The target is a DUF1499 domain-containing protein from the bacterial family Methylococcaceae, and the sequence used here may be just one domain of it.

Target sequence: MTYKPNISAAFICIFFLSFNPSQASEYTSGLIEGKLRKCPDSPNCVSSEALMIAPIKLPDTEPELAWSLLQQVINEQGGEIQEKSADYLLATFTSAIFGFSDDVEARIDLKSKVIHLRSASRVGYYDFGTNRRRLQEIIKIMQLKLYQYREENTHK

The binder is a nanobody of 119 residues, numbered sequentially along its chain rather than by an antibody convention.

Starting sequence: QVQLAETGGGLVQPGGARTLSCAASESSNRIIAMGWYRQAPGKPRELVAEIFWNGVLIYGDSLKGRFTISRDNAANTVNLQMNNLAPEDTALYYCNAFIVRGKNTPEYWGQGTQVTVSS

Predicted structure:
Amino acid sequence: MTYKPNISAAFICIFFLSFNPSQASEYTSGLIEGKLRKCPDSPNCVSSEALMIAPIKLPDTEPELAWSLLQQVINEQGGEIQEKSADYLLATFTSAIFGFSDDVEARIDLKSKVIHLRSASRVGYYDFGTNRRRLQEIIKIMQLKLYQYREENTHK
Amino acid sequence: QVQLAETGGGLVQPGGARTLSCAASESSNRIIAMGWYRQAPGKPRELVAEIFWNGVLIYGDSLKGRFTISRDNAANTVNLQMNNLAPEDTALYYCNAFIVRGKNTPEYWGQGTQVTVSS
């Protein structure tokens, strides 16, 4: 009886498929219980969830406009959007000089009518205010764009 | 011709407090943001605090929660309450505003008011 197929190829494929934890493509949202992650006790993380900085107020009409504007502003500021959904966004900012990466995360909260922001360095401890200044600039640009939107819509 | 009039500067002892005020000659419904910057000798100008048309606040990095900005829209005035002042807070404090002019939002500056914390 010499025709027993070698089953190892089929079982090998099954074993590879069964043991691919990297194929858990469910990207864990950066949201924990619907909120952005807490900052560690380090100066290189700033979050509006903890009131370290003000969140962005949504306009009364078409609040989703603020969400699309934020994505545009992040790109214009040199961020690279890595993940986005209807209510969560992750972008990276990479230093050209040293290659360090900071992550900007955002969530839109339609009930509270705000966008919450978090900016944090991936490594190190001191950021010399970089994460706070990044969020301040993003917030400032958003405030200017949202003002212009309101003006355009009050004149129909 | 937008005028930004600063008041409230002067000498103060370490640990003391002071309120700066800035009045704008422009109607508050065209003012997108008002705030304060400061410049110590030999240092670049830095953000102290800013308040936006919809009440959003931004504070500079080095203030450690000692300063509070508020706005009185009826008077087109922004106030900066400074507490627990230290010699490193010695600077020329400038009022700043962003005001809509058609498609543009130019930036306006006051002449500055000196705050000196005696060492």

The site combines a helical stretch of the target, from R132 to E152, with a nearby loop running from A54 to P59. All structures and outcomes here are computed, so real binding may differ. Every mutation is in the binder, and each mutant is compared with the parent sequence, the best design up to that point.

Problem: What happens when CDR2 receives F52L/V56T?

Solution: Predicted binding is weaker. In the parent sequence, F52 rests against the target's K140 and Q143, and V56 against its K57 and Q143. The mutant cannot be placed on the target with confidence, so its contacts are unknown. Losing the aromatic ring or making position 56 more polar could each be responsible.

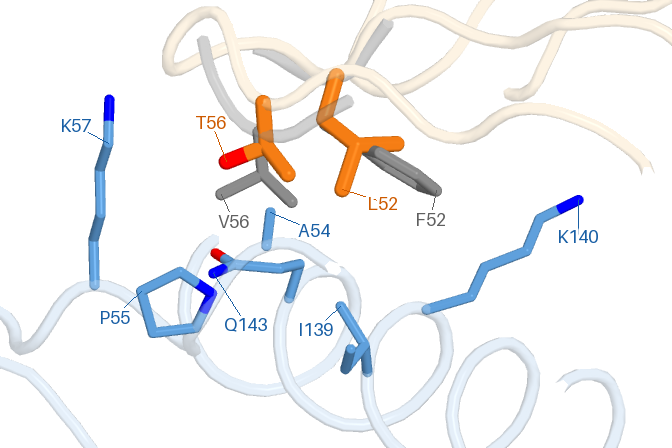
F52L/V56T near the target's K57, K140 and Q143, with old side chains gray, new ones orange and target residues blue. These views use one predicted model apiece and draw its polar contacts as dashes; the discussion ignores those that don't recur across predictions.

Problem: How does F52M fare on its own?

Solution: The mutant is predicted to bind far worse, and again no reliable pose emerges. This time the loss belongs to position 52 alone. Methionine is hydrophobic but flexible, and it probably cannot replace the flat, rigid surface that phenylalanine lays against the target's K140 and Q143.

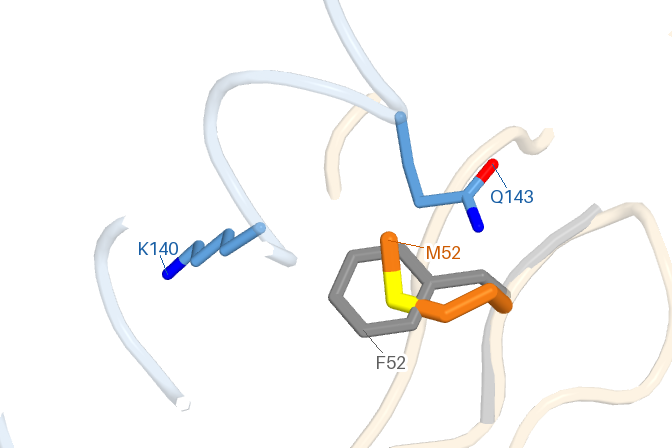
F52M beside the target's K140 and Q143.

Problem: What about a pair of leucines in CDR2, F52L/N54L?

Solution: This pair is predicted to be very harmful. Besides removing the ring at 52, it removes the amide of the binder's N54, which hydrogen bonds to the target's Q143. Leucine has no polar side-chain group to offer in return. The pose is uncertain, and the blame cannot be divided between the mutations.

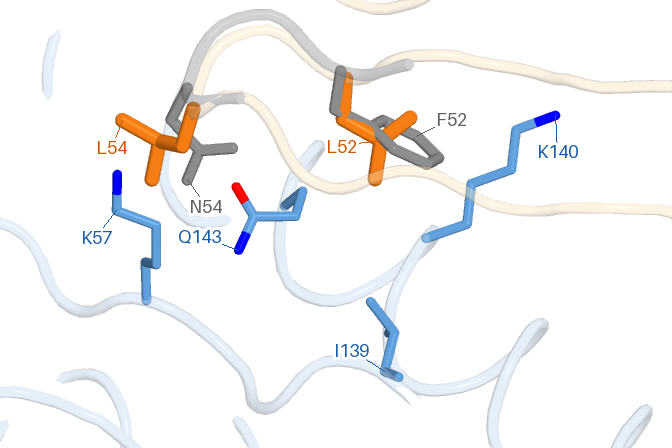
F52L/N54L with the target's K57, I139, K140 and Q143.

Problem: What follows from exchanging one CDR2 aromatic for another, W53Y?

Solution: The exchange is predicted to be harmful. The binder's W53 lies against the target's L146, Y147 and R150 and hydrogen bonds to the backbone of Q143. Tyrosine is smaller and carries its hydrogen-bond donor elsewhere, so it may be unable to do both jobs, although the mutant's pose is too uncertain to show this.

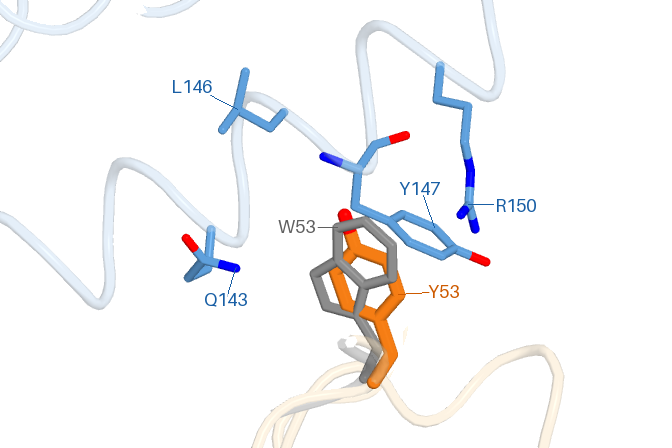
W53Y among the target's Q143, L146, Y147 and R150.

Problem: What does G55D/V56N do in the same loop?

Solution: Predicted binding is stronger. Where valine only leaned on the target's K57 and Q143, the binder's N56 hydrogen bonds to Q143 and to the backbone of P55 and K57. The binder's W53 also gains a hydrogen bond to Q143. Position 55 had no steady contact as glycine, and as aspartate it only grazes the target's K57. The contacts suggest that the new amide ties the target's loop to its helix, but neither mutation is tested alone here. Both enter the parent sequence.

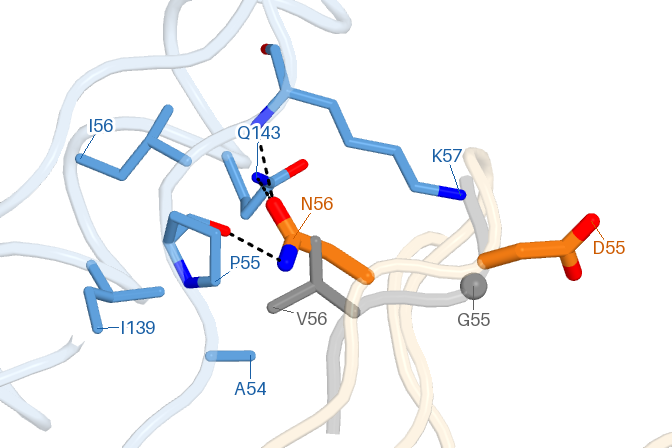
G55D/V56N with the target's P55, I56, K57 and Q143.

Problem: How does F52K/T105Y, spanning CDR2 and CDR3, compare?

Solution: It is predicted to bind much worse, with no trustworthy pose. Lysine at 52 replaces the ring and would bring a positive charge close to the target's K140. Tyrosine at 105 adds bulk where threonine only brushed the target's L144. Either could hurt, though the result agrees with the other replacements of F52.

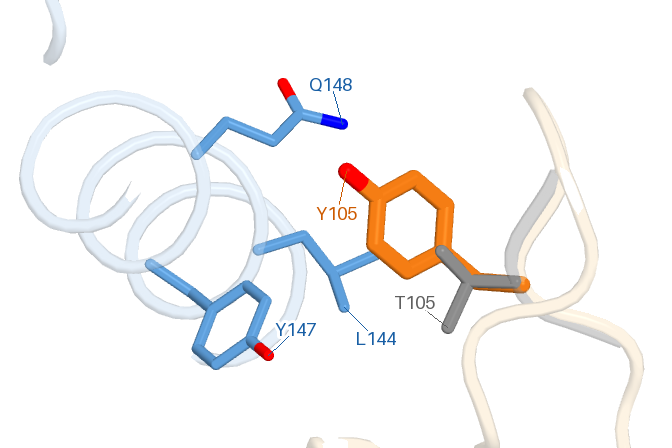
T105Y, laid onto the earlier design's pose, near the target's L144, Y147 and Q148.

Problem: What does W53Y do in the current parent sequence?

Solution: Predicted binding is again weaker, and now there is a pose to inspect. The binder's Y53 still meets the target's Y147 and R150, but tryptophan's contact with L146 and its hydrogen bonds to Q143 are gone. An aromatic ring alone seems insufficient, and the indole's size and NH group probably both matter.

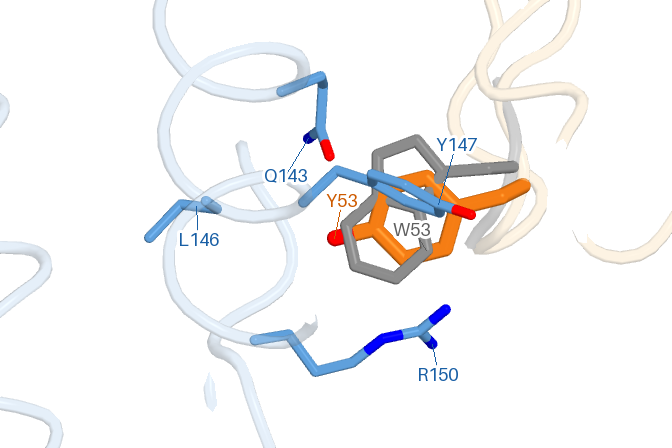
W53Y alongside the target's Q143, L146, Y147 and R150.

Problem: What comes of trimming one carbon from CDR1 with I32V?

Solution: The mutation is predicted to be helpful. Valine touches the target's L144 and Y147 just as isoleucine did, and the gains appear elsewhere. The binder's Y37 hydrogen bonds to the target's K140, its F98 reaches L144, and its T105 hydrogen bonds to Q148. The shorter side chain may let this face settle closer to the helix. I32V is carried forward.

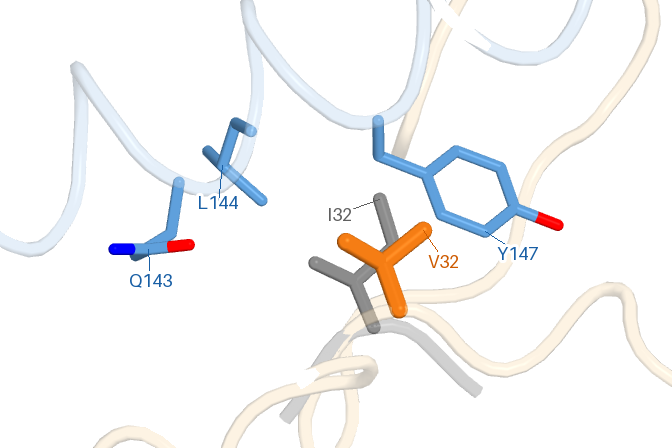
I32V with the target's Q143, L144 and Y147.

Problem: What if V32I/N56V restores the starting residues at those positions?

Solution: The mutant is predicted to bind worse. The binder's V56 keeps contact with the target's K57 and Q143 but cannot make asparagine's side-chain hydrogen bonds. I32 has the same partners as valine, while the bond from the binder's T105 to the target's Q148 disappears. Keeping D55 does not make up for the two reversals.

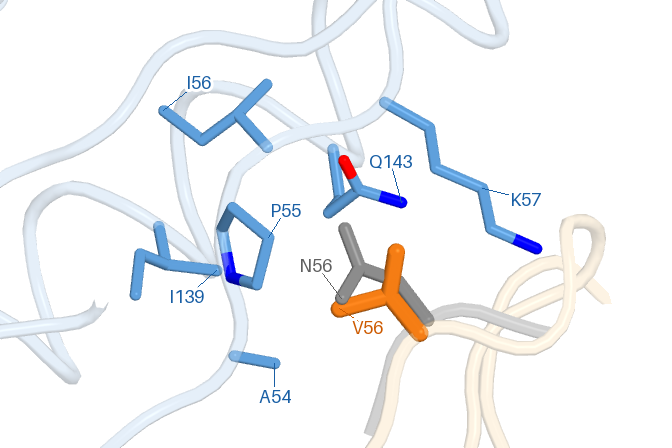
N56V near the target's P55, K57 and Q143.

Problem: How does N54K/T105V, in CDR2 and CDR3, turn out?

Solution: Predicted binding is far weaker, and the pose becomes unreliable. In the parent sequence, N54 hydrogen bonds to the target's Q143 and T105 to its Q148. Valine lacks the hydroxyl for the latter bond, and a long, positive lysine may fit poorly near the target's K57 and R150. The two effects cannot be separated.

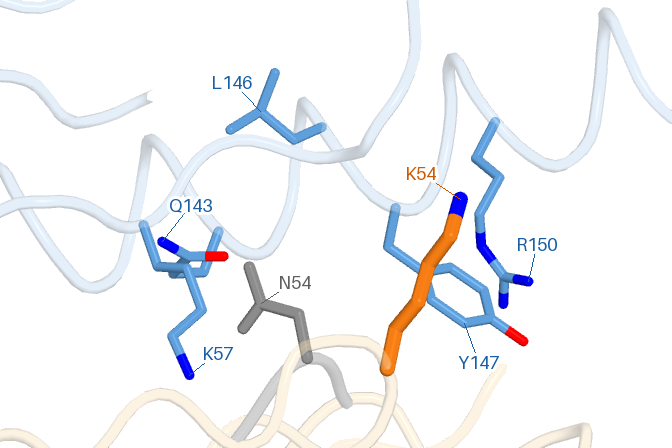
N54K, laid onto the earlier design's pose, with the target's K57, Q143 and R150.

Problem: What is the effect of N54D/L57I in CDR2?

Solution: The pair is predicted to be harmful. The binder's D54 keeps the hydrogen bond to the target's Q143 and adds contact with K57. However, the binder's N56 loses its hold on Q143 and its bond to the K57 backbone. At binder position 57, leucine's faint contact with the target's A54 also vanishes. A gain at one position seems to be outweighed by disturbing a neighbor.

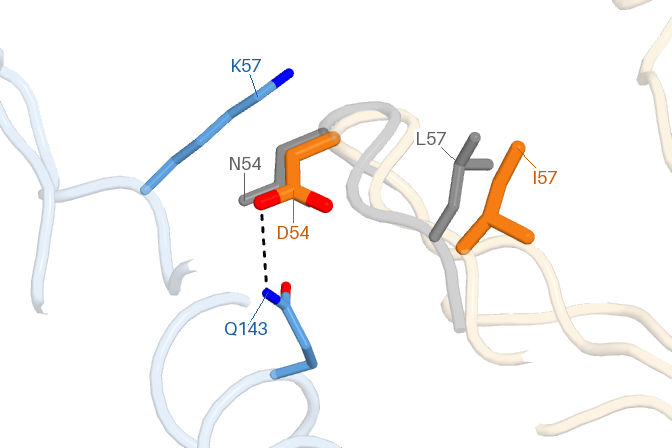
N54D/L57I beside the target's K57 and Q143.

Problem: What does a large aromatic do in CDR2, as N56W?

Solution: Predicted binding weakens. Tryptophan lies against the target's A54, I139 and Q143 and hydrogen bonds to the backbone of A54, but asparagine's bonds to P55, K57 and Q143 are lost. The binder's I58 also leaves the target's I139, and its D61 leaves R132. The ring probably crowds a space better suited to a compact amide.

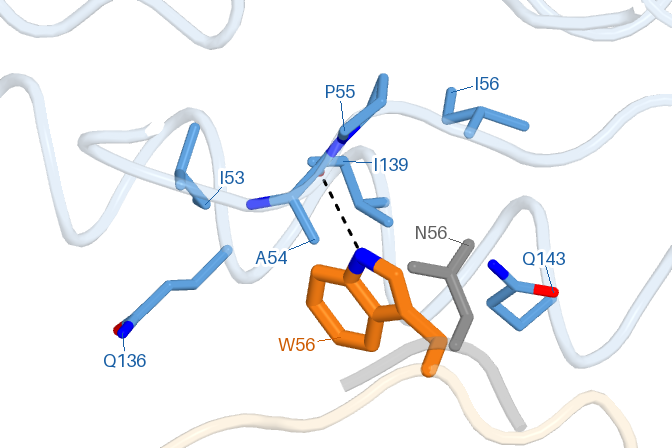
N56W among the target's A54, P55, I139 and Q143.

Problem: And N54R by itself?

Solution: It is predicted to be very harmful. The arginine forms a salt bridge with the target's E151, but it sits close to the like charge of R150, and the whole pose shifts. The binder's D55 gains a salt bridge to R150, while its W53 loses the target's L146 and the Q143 backbone, and its N29 loses a hydrogen bond to Y147. New salt bridges apparently do not repay the displacement of these anchors.

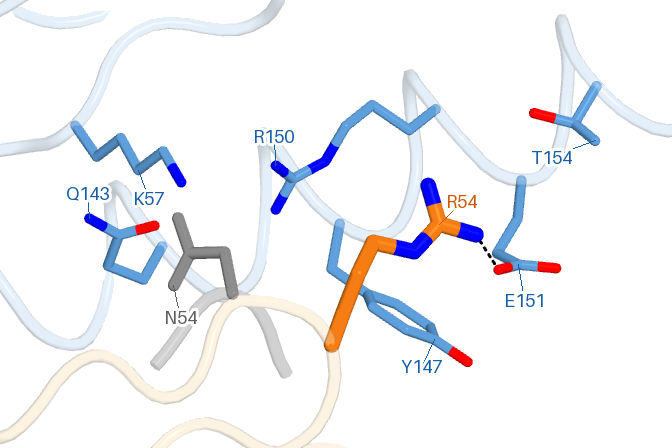
N54R with the target's Q143, R150 and E151.

Problem: What happens with V100Y in CDR3?

Solution: This mutant is predicted to bind better. Valine touched only the target's Y147, whereas tyrosine extends along the helix to Q148 and E151 as well. The broader contact seems to outweigh the loss of hydrogen bonds from the binder's Y37 to the target's K140 and from its T105 to Q148. V100Y joins the parent sequence.

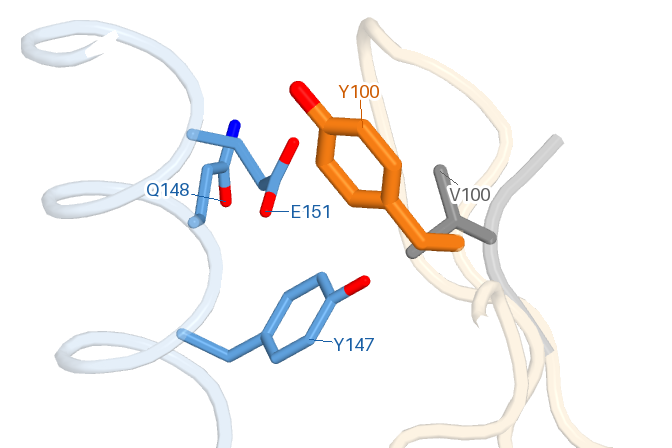
V100Y against the target's Y147, Q148 and E151.

Problem: What results from shrinking two CDR2 residues with N54G/I58V?

Solution: Predicted binding drops sharply. Glycine bonds to the target's K57 through its backbone but has no side chain for Q143. The binder's V58 still touches the target's Q136 but falls short of I139. The binder's N56 also loses its bond to Q143, and its N29 the bond to Y147. A new contact from the binder's L47 to Q136 does not compensate, and either mutation could be the main cause.

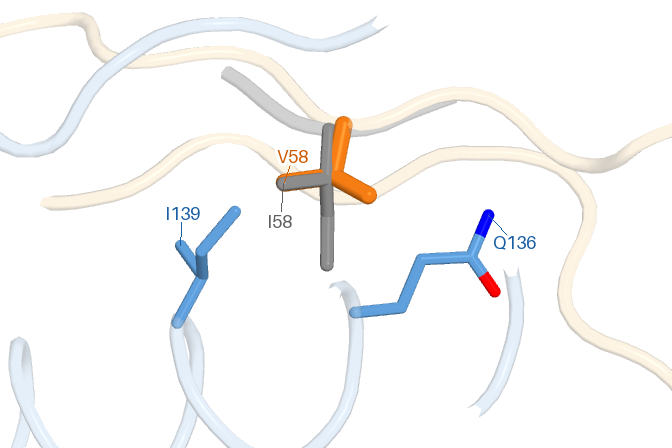
I58V near the target's Q136 and I139.

Problem: How does N54S/T105I, in CDR2 and CDR3, compare?

Solution: The pair is predicted to be helpful. Serine preserves the hydrogen bond to the target's Q143 and adds contact with P59, which the binder's W53 now reaches too. Isoleucine rests against the target's L144, which threonine only grazed. The target's K140 gains a hydrogen bond from the binder's Y37 and a salt bridge from its E50. Both a smaller polar residue and a larger hydrophobic one make chemical sense here, so neither takes sole credit. Both are kept.

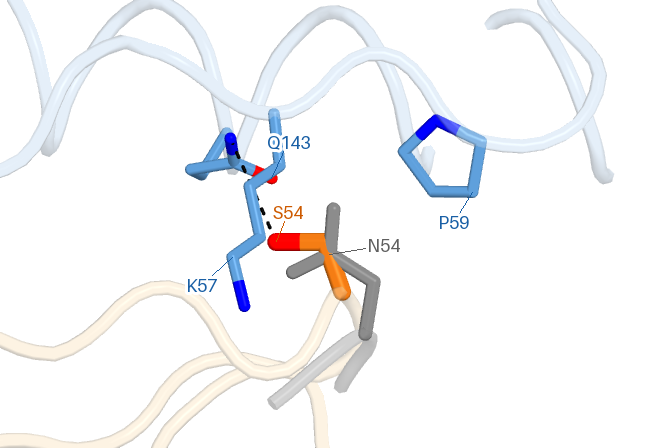
N54S with the target's K57, P59 and Q143.

The best design overall carries I32V/N54S/G55D/N56 in place of V56, together with V100Y/T105I. It is predicted to bind far better than the start, and its modelled interface is confident.

Final sequence: QVQLAETGGGLVQPGGARTLSCAASESSNRIVAMGWYRQAPGKPRELVAEIFWSDNLIYGDSLKGRFTISRDNAANTVNLQMNNLAPEDTALYYCNAFIYRGKNIPEYWGQGTQVTVSS

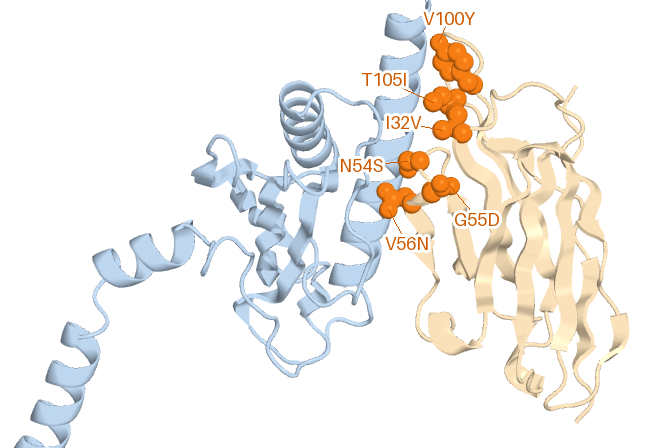
The final complex, with the target pale blue, the binder pale orange and side chains that differ from the start as orange spheres.

The predictions favor a binder whose CDR2 surrounds the target's Q143. That means phenylalanine at 52, tryptophan at 53, a small neutral hydrogen-bonding residue such as serine at 54, and asparagine at 56 to reach the backbone of the target's loop. Along the helix, they favor a compact valine at 32 against the target's L144 and Y147, and a broad tyrosine at 100. Isoleucine at 58 and 105 fits the target's I139 and L144 respectively, though changes there were only tested in pairs. The binder's E50 and D61 complement the target's K140 and R132.

The predictions argue against non-aromatic residues at 52, tyrosine at 53, long positive side chains at 54 and a bulky ring at 56. They also warn against new contacts that come at the cost of the hydrogen bonds around the target's Q143.